Researcher: The target is the CRISPR type III-B/RAMP module-associated protein Cmr5 from Chloroflexota, possibly just one domain of it.

Target sequence: MNPEHNLDYLAAQHAQAIVQSLKADPKKAENTLTKTLGVLQENGVYACFLYLYAREGETGESIVAKMLELFKSLQFPETPNASKKDEVLKYVAEKITADPPRLLLAKEALEQMLIYARYSAKAAQ

Starting nanobody: QVQLQESGGGLVQAGGSLRLSCAASGNDFINLNMGWYRQAPGKERELVASIFVGGLTNYADSVKGRFTISRDNAKNTVYLQMNSLKPEDTAVYYCAAILLSEIRRRPPDDVGFSYWGQGTQVTVSS

Computed backbone of the complex, before any changes:
């Protein structure tokens, strides 16, 4: 798979999955995605996962599930189940943030995914 | 840098079908979100259908169940299959596209497109 297809395409593909999973309320999806993107940009990857679990309930868990699927598509180490909050946060700390090259790729991929998902959620209204 | 060319328009009886095609130039087709708009005389251009990278589709309420948008990444082409056509579907149909990279630069509330075709006429007679 060429580099262009790995990042932009995978990010857009998983963004589509987020929006599909939240299609019952596209406006709420857009608001959650906007806030999540802000946390990612200002505070980084770990803070983004923590925010989703702490403040976004079932919607946040659905988004975490798709973020972990994106990591799997990027061939990151085996991801835990999104329902296991403590395991996911430990995974992010130990397998993502502690590995600078992977952290940089994760931040870029998640940022692109969230931007595309916000666009798609708005377009669905 | 993206050029779009529509084809497949024409005259058809009510209840009939047409398939519109939109060929995109360039080597970044897989990263295009694409859509079809139409404009009837004296009316504003309106979105008919869109298809996002990865296959997510949206449809205007007026065409749901009758029209299907699809894409063929190997042929750099998007299609609009129009079934059960009505006189109200008479319009010039335009293909539109935006690159994923361009979406990253847009304001959050701007879900429009950057590139447009010349249009193809669809006329549905009673």
């Amino acid at each position: 798979m060429n580099p262009e297809h790995n990042l932009d395409y995978l990010a857009a593909q998983h963004a589509q999955a987020i929006v599909q999973s939240l299609k019952a309320d596209p406006k709420k999806a857009e608001n959650t995605l906007t806030k999540t993107l802000g946390v990612l940009q200002e505070n980084g990857v770990y803070a983004c996962f923590l925010y989703l679990y702490a403040r976004e309930g079932e919607t946040g868990e659905s988004i975490v599930a798709k973020m972990l699927e994106l990591f799997k598509s990027l061939q990151f180490p085996e991801t835990p189940n999104a329902s296991k909050k403590d395991e996911v946060l430990k995974y992010v700390a130990e397998k993502i943030t502690a590995d600078p090259p992977r952290l940089l790729l994760a931040k870029e991929a998640l940022e692109q995914m969230l931007i595309y998902a916000r666009y798609s959620a708005k377009a669905a209204q | 840098q993206v050029q779009l060319q529509e084809s497949g328009g024409g005259l058809v009886q009510a209840g009939g079908s047409l398939r519109l095609s939109c060929a995109a130039s360039g080597n970044d087709f897989i990263n295009l979100n694409m859509g079809w708009y139409r404009q009837a005389p004296g009316k504003e251009r309106e979105l008919v259908a869109s298809i996002f990278v990865g296959g997510l589709t949206n449809y205007a309420d007026s065409v749901k169940g009758r029209f299907t948008i699809s894409r063929d990444n190997a042929k750099n082409t998007v299609y609009l299959q129009m079934n059960s056509l009505k006189p109200e579907d008479t319009a010039v149909y335009y293909c539109a596209a935006i690159l994923l990279s361009e979406i990253r630069r847009r304001p959050p509330d701007d879900v429009g497109f950057s590139y447009w075709g010349q249009g193809t006429q669809v006329t549905v007679s009673s």

Numbering runs sequentially along each chain, with no antibody scheme. How does this binder sit?

Modeller: The structures and binding changes here all come from computation, not measurement. The binder lies across two helical stretches of the target. Its CDR1 touches target Y9, while CDR2 reaches Y9, A12, Q16, Y119, S120 and A123. CDR3 covers target D8, A12 and the helix from Q112 to A123. Each step mutates the parent, meaning the best design so far.

Researcher: Binder F52, in CDR2, rests against target Y119, S120 and A123. Does F52T strengthen binding?

Modeller: No, predicted binding gets much weaker, and the binder has no reliable placement. Threonine is short and polar, so it probably cannot fill the space the hydrophobic ring occupied.

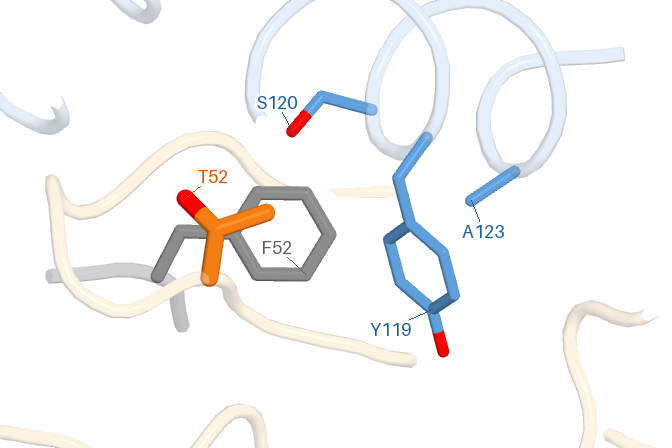
F52T beside target Y119, S120 and A123, with the old side chain gray, the new one orange and target residues blue. Each close-up shows one of several predicted models, with close polar atoms joined by dashes; the text goes by what most predictions agree on, which may be fewer bonds.

Researcher: Binder R104, in CDR3, forms a salt bridge with target D8, hydrogen-bonds to Y116 and lies along Q112, I115 and Y116. Tighter or looser after R104G?

Modeller: Looser, by prediction. Glycine only grazes target I115. Losing the side chain removes both the charge pairing and the packing, which likely explains the drop.

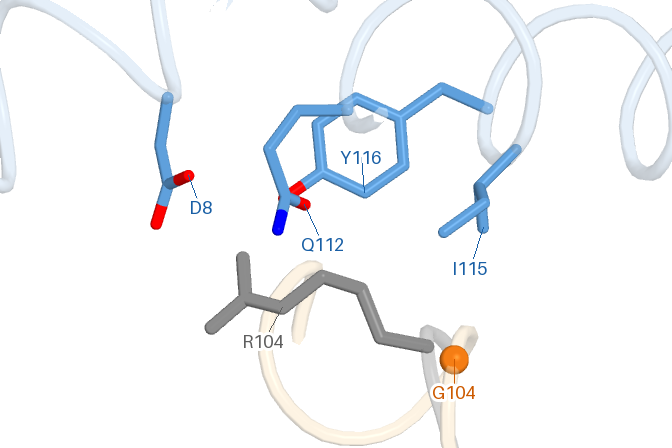
R104G with target D8, Q112, I115 and Y116.

Researcher: In CDR3, P108 touches target R118, while V111 contacts Y119, K122 and A123, its backbone hydrogen-bonding to Y119. Briefly, how does P108L/V111N change binding?

Modeller: It severely erodes predicted binding, leaving the docking uncertain. Losing proline may relax the loop, and asparagine puts a polar group at a hydrophobic contact, but I cannot separate the two.

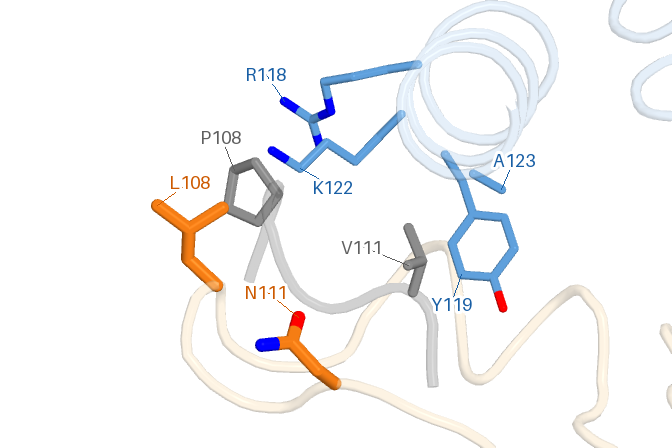
P108L/V111N overlaid on the parent's pose, with target R118, Y119, K122 and A123.

Researcher: Binder G112, in CDR3, makes a backbone hydrogen bond to target Y119, which F52 also touches. How does binding shift, if at all, with F52T/G112E?

Modeller: It is predicted to shift far downward, with no dependable complex. F52T did that alone, so this says little about glutamate at 112.

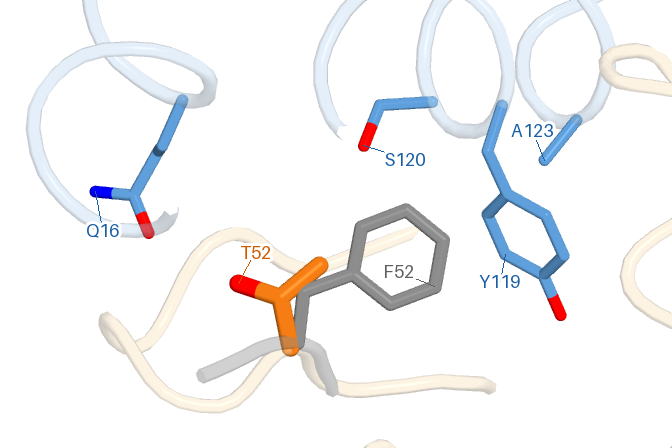
F52T in the double mutant, overlaid on the parent's pose, with target Q16, Y119, S120 and A123.

Researcher: Binder I30, in CDR1, leans on target Y9. Does I30T strengthen binding?

Modeller: No, predicted binding stays about the same, and the parent is retained. Threonine only brushes Y9, which suggests that isoleucine's packing there contributes little.

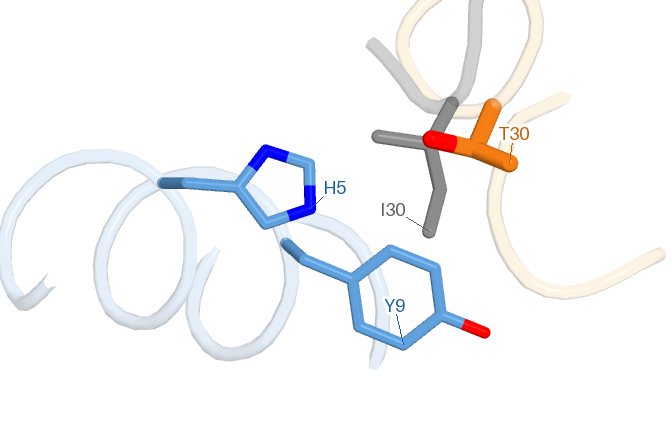
I30T with target H5 and Y9.

Researcher: Binder V53, in CDR2, sits against target Y9 and A12, and P108 against R118. Tighter or looser with V53I/P108V?

Modeller: Much looser in the model, with no convincing arrangement of the pair. Isoleucine might crowd a snug site, or the loop might need its proline. Both variants replacing P108 fare badly, though neither isolates it.

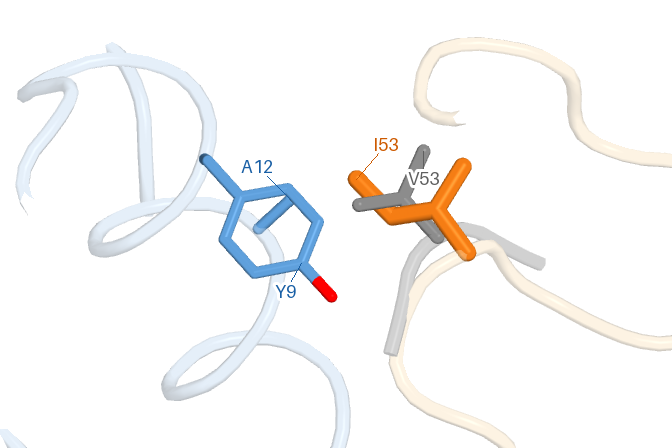
V53I with target Y9 and A12.

Researcher: In CDR3, L100 contacts target D8, A12 and Y116, and I103 contacts Y116 and Y119. What does L100F/I103E do?

Modeller: It sharply erodes expected binding, and the binder's position becomes unclear. Phenylalanine may be too bulky between the helices, and glutamate brings a charge against two aromatic rings. Either could be responsible.

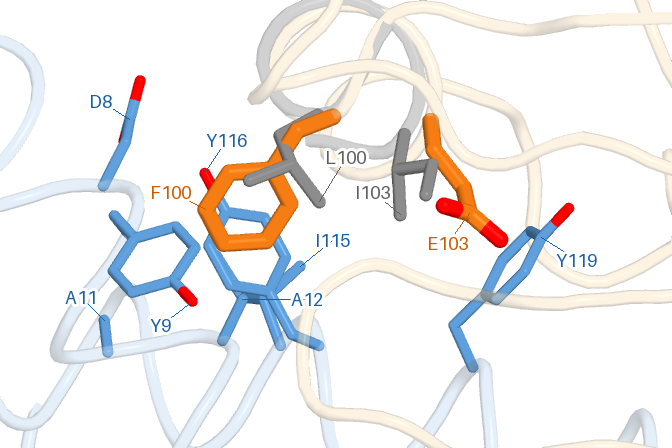
L100F/I103E overlaid on the parent's pose, with target D8, Y9, A12, Y116 and Y119 among the residues drawn.

Researcher: Binder R104 pairs with target D8, and V111 nestles against Y119, K122 and A123. Which way does R104Y/V111W move binding?

Modeller: Steeply downward, as computed, without a trustworthy placement. Tyrosine cannot form the salt bridge, and tryptophan may not fit valine's space, but their shares are unresolved.

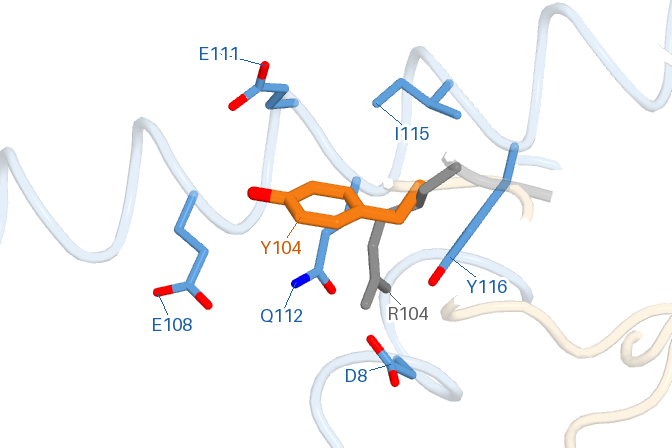
R104Y with target D8, E108, E111, Q112, I115 and Y116.

Researcher: Neither L32 in CDR1 nor S114 in CDR3 touches the target steadily. Does L32N/S114A strengthen binding?

Modeller: No, predicted binding gets weaker. The new residues make no steady contact either. Binder N58 picks up target A124 while F52 loses A123, hinting at a small repositioning, but the contacts don't really explain the result.

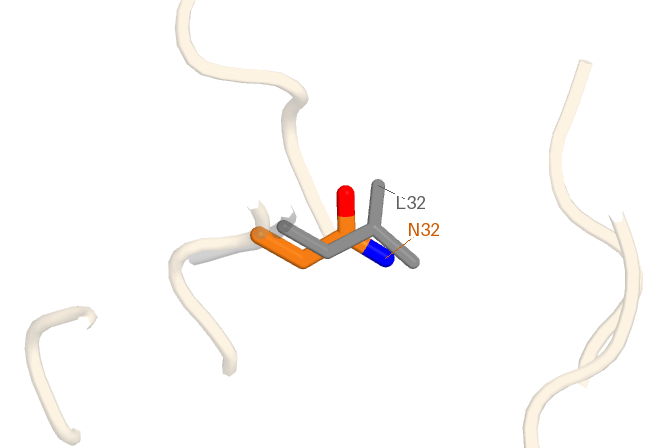
L32N, with no target residue close enough to be drawn.

Researcher: In CDR1, I30 meets target Y9 and L32 has no lasting contact. Tighter or looser after I30R/L32Y?

Modeller: Tighter, by prediction, so this becomes the parent. R30 still lies against Y9, and Y32 makes no steady contact. Elsewhere, binder D28 reaches target H5, N31 hydrogen-bonds to the H5 backbone, and L100 gains a backbone hydrogen bond to Y116. The pair may settle CDR1 against the target's first helix, though neither mutation can be credited alone.

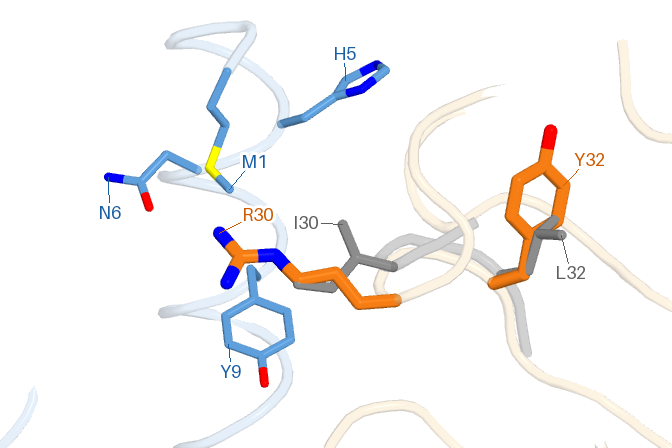
I30R/L32Y with target M1, H5, N6 and Y9.

Researcher: Binder N31 now touches target H5 and hydrogen-bonds to its backbone. How does N31D change things?

Modeller: It greatly erodes predicted binding. D31 merely skims target Y9, and binder D28 also loses its hydrogen bond and packing with H5. Aspartate lacks asparagine's hydrogen-bond donor, and its charge may be unwelcome near target E4 and D8.

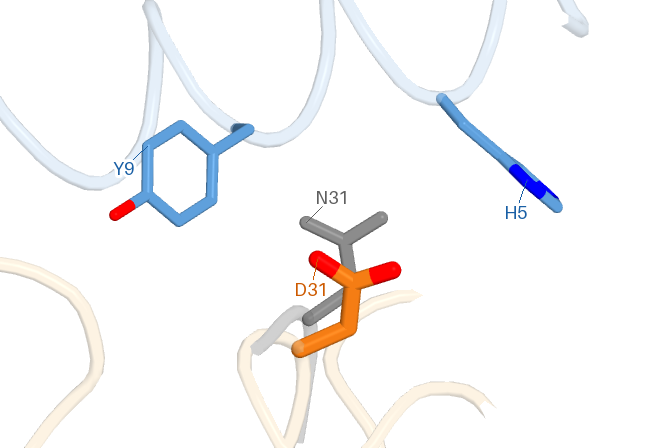
N31D with target H5 and Y9.

Researcher: In this parent, R104 forms salt bridges with both target E4 and D8, alongside its contacts with Q112, I115 and Y116. How does binding shift with R104Y alone?

Modeller: Far downward, in the model. Tyrosine keeps Q112 and I115 but loses the salt bridges and Y116. The hydrogen bonds from binder N31 to H5 and L100 to Y116 also disappear. Bulk apparently cannot replace a long, positive side chain here.

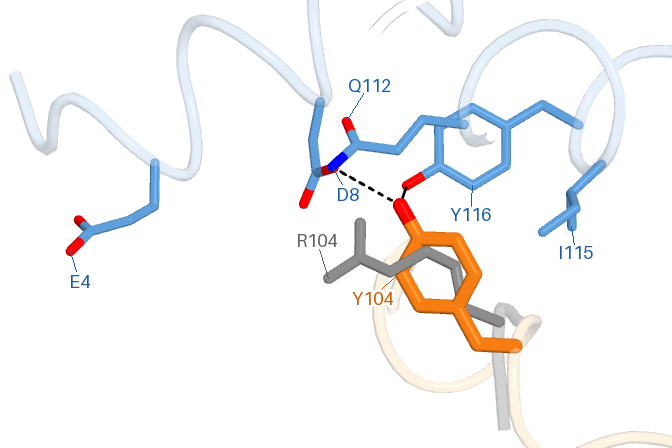
R104Y with target E4, D8, Q112, I115 and Y116.

Researcher: Binder F52 contacts target Y119, S120 and A123, while D110, in CDR3, only brushes Y119. Does F52L/D110Y strengthen binding?

Modeller: Yes, it strengthens predicted binding, and both mutations carry forward. L52 sits against target Q16 and S120, while Y110 still just brushes Y119. Binder V53 and P108 gain backbone hydrogen bonds to Q16 and R118 respectively, although D28 and N31 lose their hydrogen bonds to H5. Leucine, unlike threonine, may supply enough hydrophobic bulk while letting CDR2 settle closer. The gain could also come from position 110.

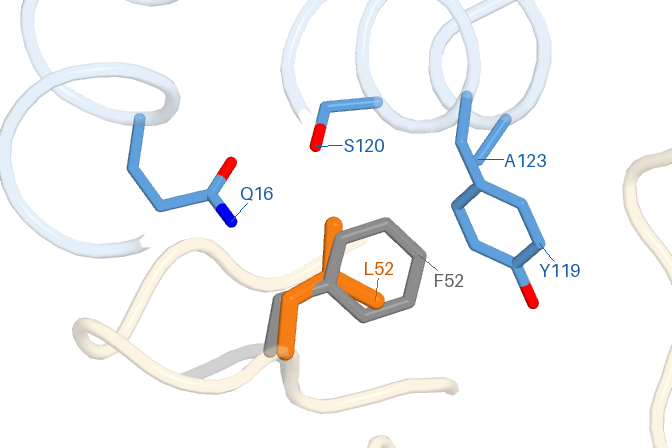
F52L with target Q16, Y119, S120 and A123.

Researcher: Binder V53 touches target Y9 and A12, and its backbone now bonds to Q16. G112's backbone bonds to Y119. Tighter or looser after V53P/G112S?

Modeller: Much looser, as modelled, with no credible docking. Proline has no backbone NH to donate and restricts the loop, while serine may disturb a conformation that suits glycine. Either or both could matter.

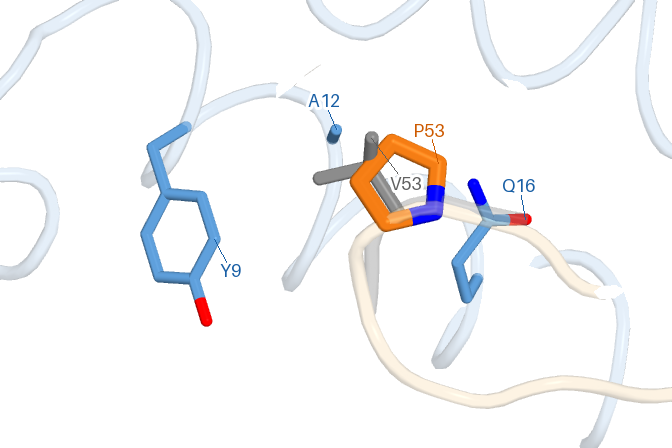
V53P overlaid on the parent's pose, with target Y9, A12 and Q16.

Researcher: Binder Y110 has only a glancing contact with target Y119. What does Y110R do?

Modeller: It badly erodes predicted binding, and the placement is no longer reliable. So light a contact doesn't explain that. Since aspartate and tyrosine both permit docking, repulsion from target R118 and K122 is one possibility.

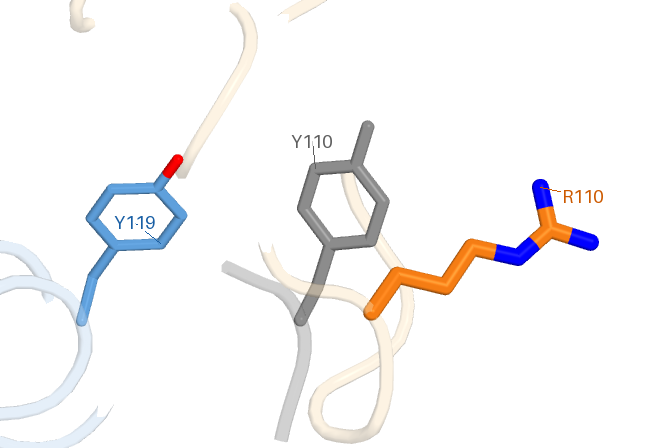
Y110R with target Y119.

Researcher: Binder L56, in CDR2, rests on target Q16 and V19. How does binding shift with L56G?

Modeller: Upward, by prediction, making this the new parent. Glycine hardly reaches Q16, yet binder D28 and N31 regain their hydrogen bonds to target H5. Removing the side chain, or freeing the turn, may let both ends of the interface seat together.

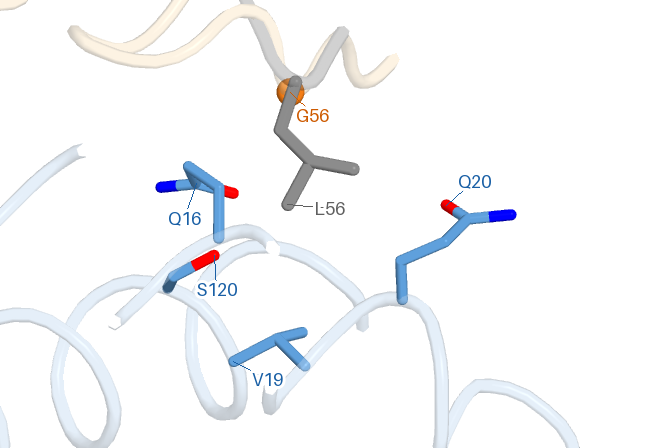
L56G with target Q16, V19, Q20 and S120.

Researcher: Binder R104 still pairs with target E4 and D8, and V111 still meets Y119, K122 and A123. Does R104M/V111F strengthen binding?

Modeller: No, predicted binding gets far weaker, and the complex is poorly defined. Methionine offers length without charge, fitting the earlier losses at 104, but the larger ring at 111 could also contribute.

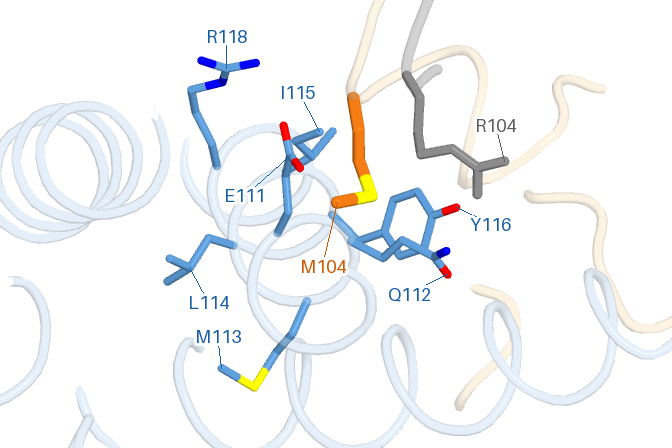
R104M overlaid on the parent's pose, with target Q112, I115, Y116 and R118 among the residues drawn.

Researcher: Which design is best overall?

Modeller: The one carrying I30R/L32Y/F52L/L56G/D110Y. It is predicted to bind far better than the start, with a confidently modelled interface.

Final sequence: QVQLQESGGGLVQAGGSLRLSCAASGNDFRNYNMGWYRQAPGKERELVASILVGGGTNYADSVKGRFTISRDNAKNTVYLQMNSLKPEDTAVYYCAAILLSEIRRRPPDYVGFSYWGQGTQVTVSS

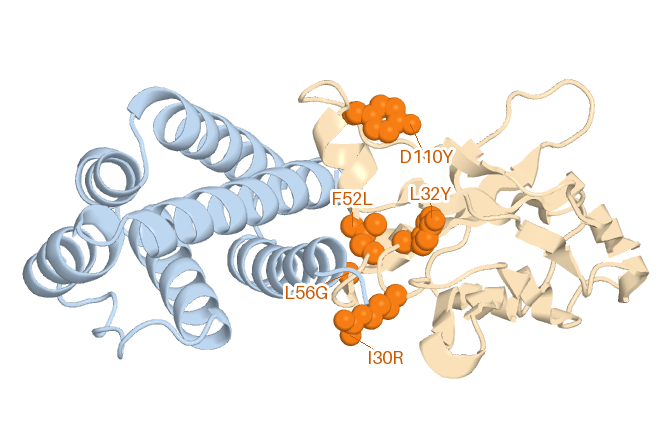
The final complex, with the target pale blue, the binder pale orange and side chains that differ from the start as orange spheres.

Researcher: What does this target want from a binder?

Modeller: The predictions favor arginine at binder 104, pairing with target E4 and D8 while lying along Q112, I115 and Y116. They favor moderate hydrophobic side chains across the helices: binder L52 against Q16, Y119 and S120, V53 against Y9 and A12, and L100, I103 and V111 around Y116 and Y119. Binder P108 and G112 add backbone hydrogen bonds to R118 and Y119. Apart from 52, those hydrophobic and backbone positions were changed only in pairs, so their individual needs are less certain.

At the edges, the predictions favor neutral N31 bonding to target H5, glycine at binder 56, and the R30/Y32 pair, with R30 reaching target N6 and Y9. They argue against removing the charge at binder 104, or placing threonine at 52, aspartate at 31 or arginine at 110.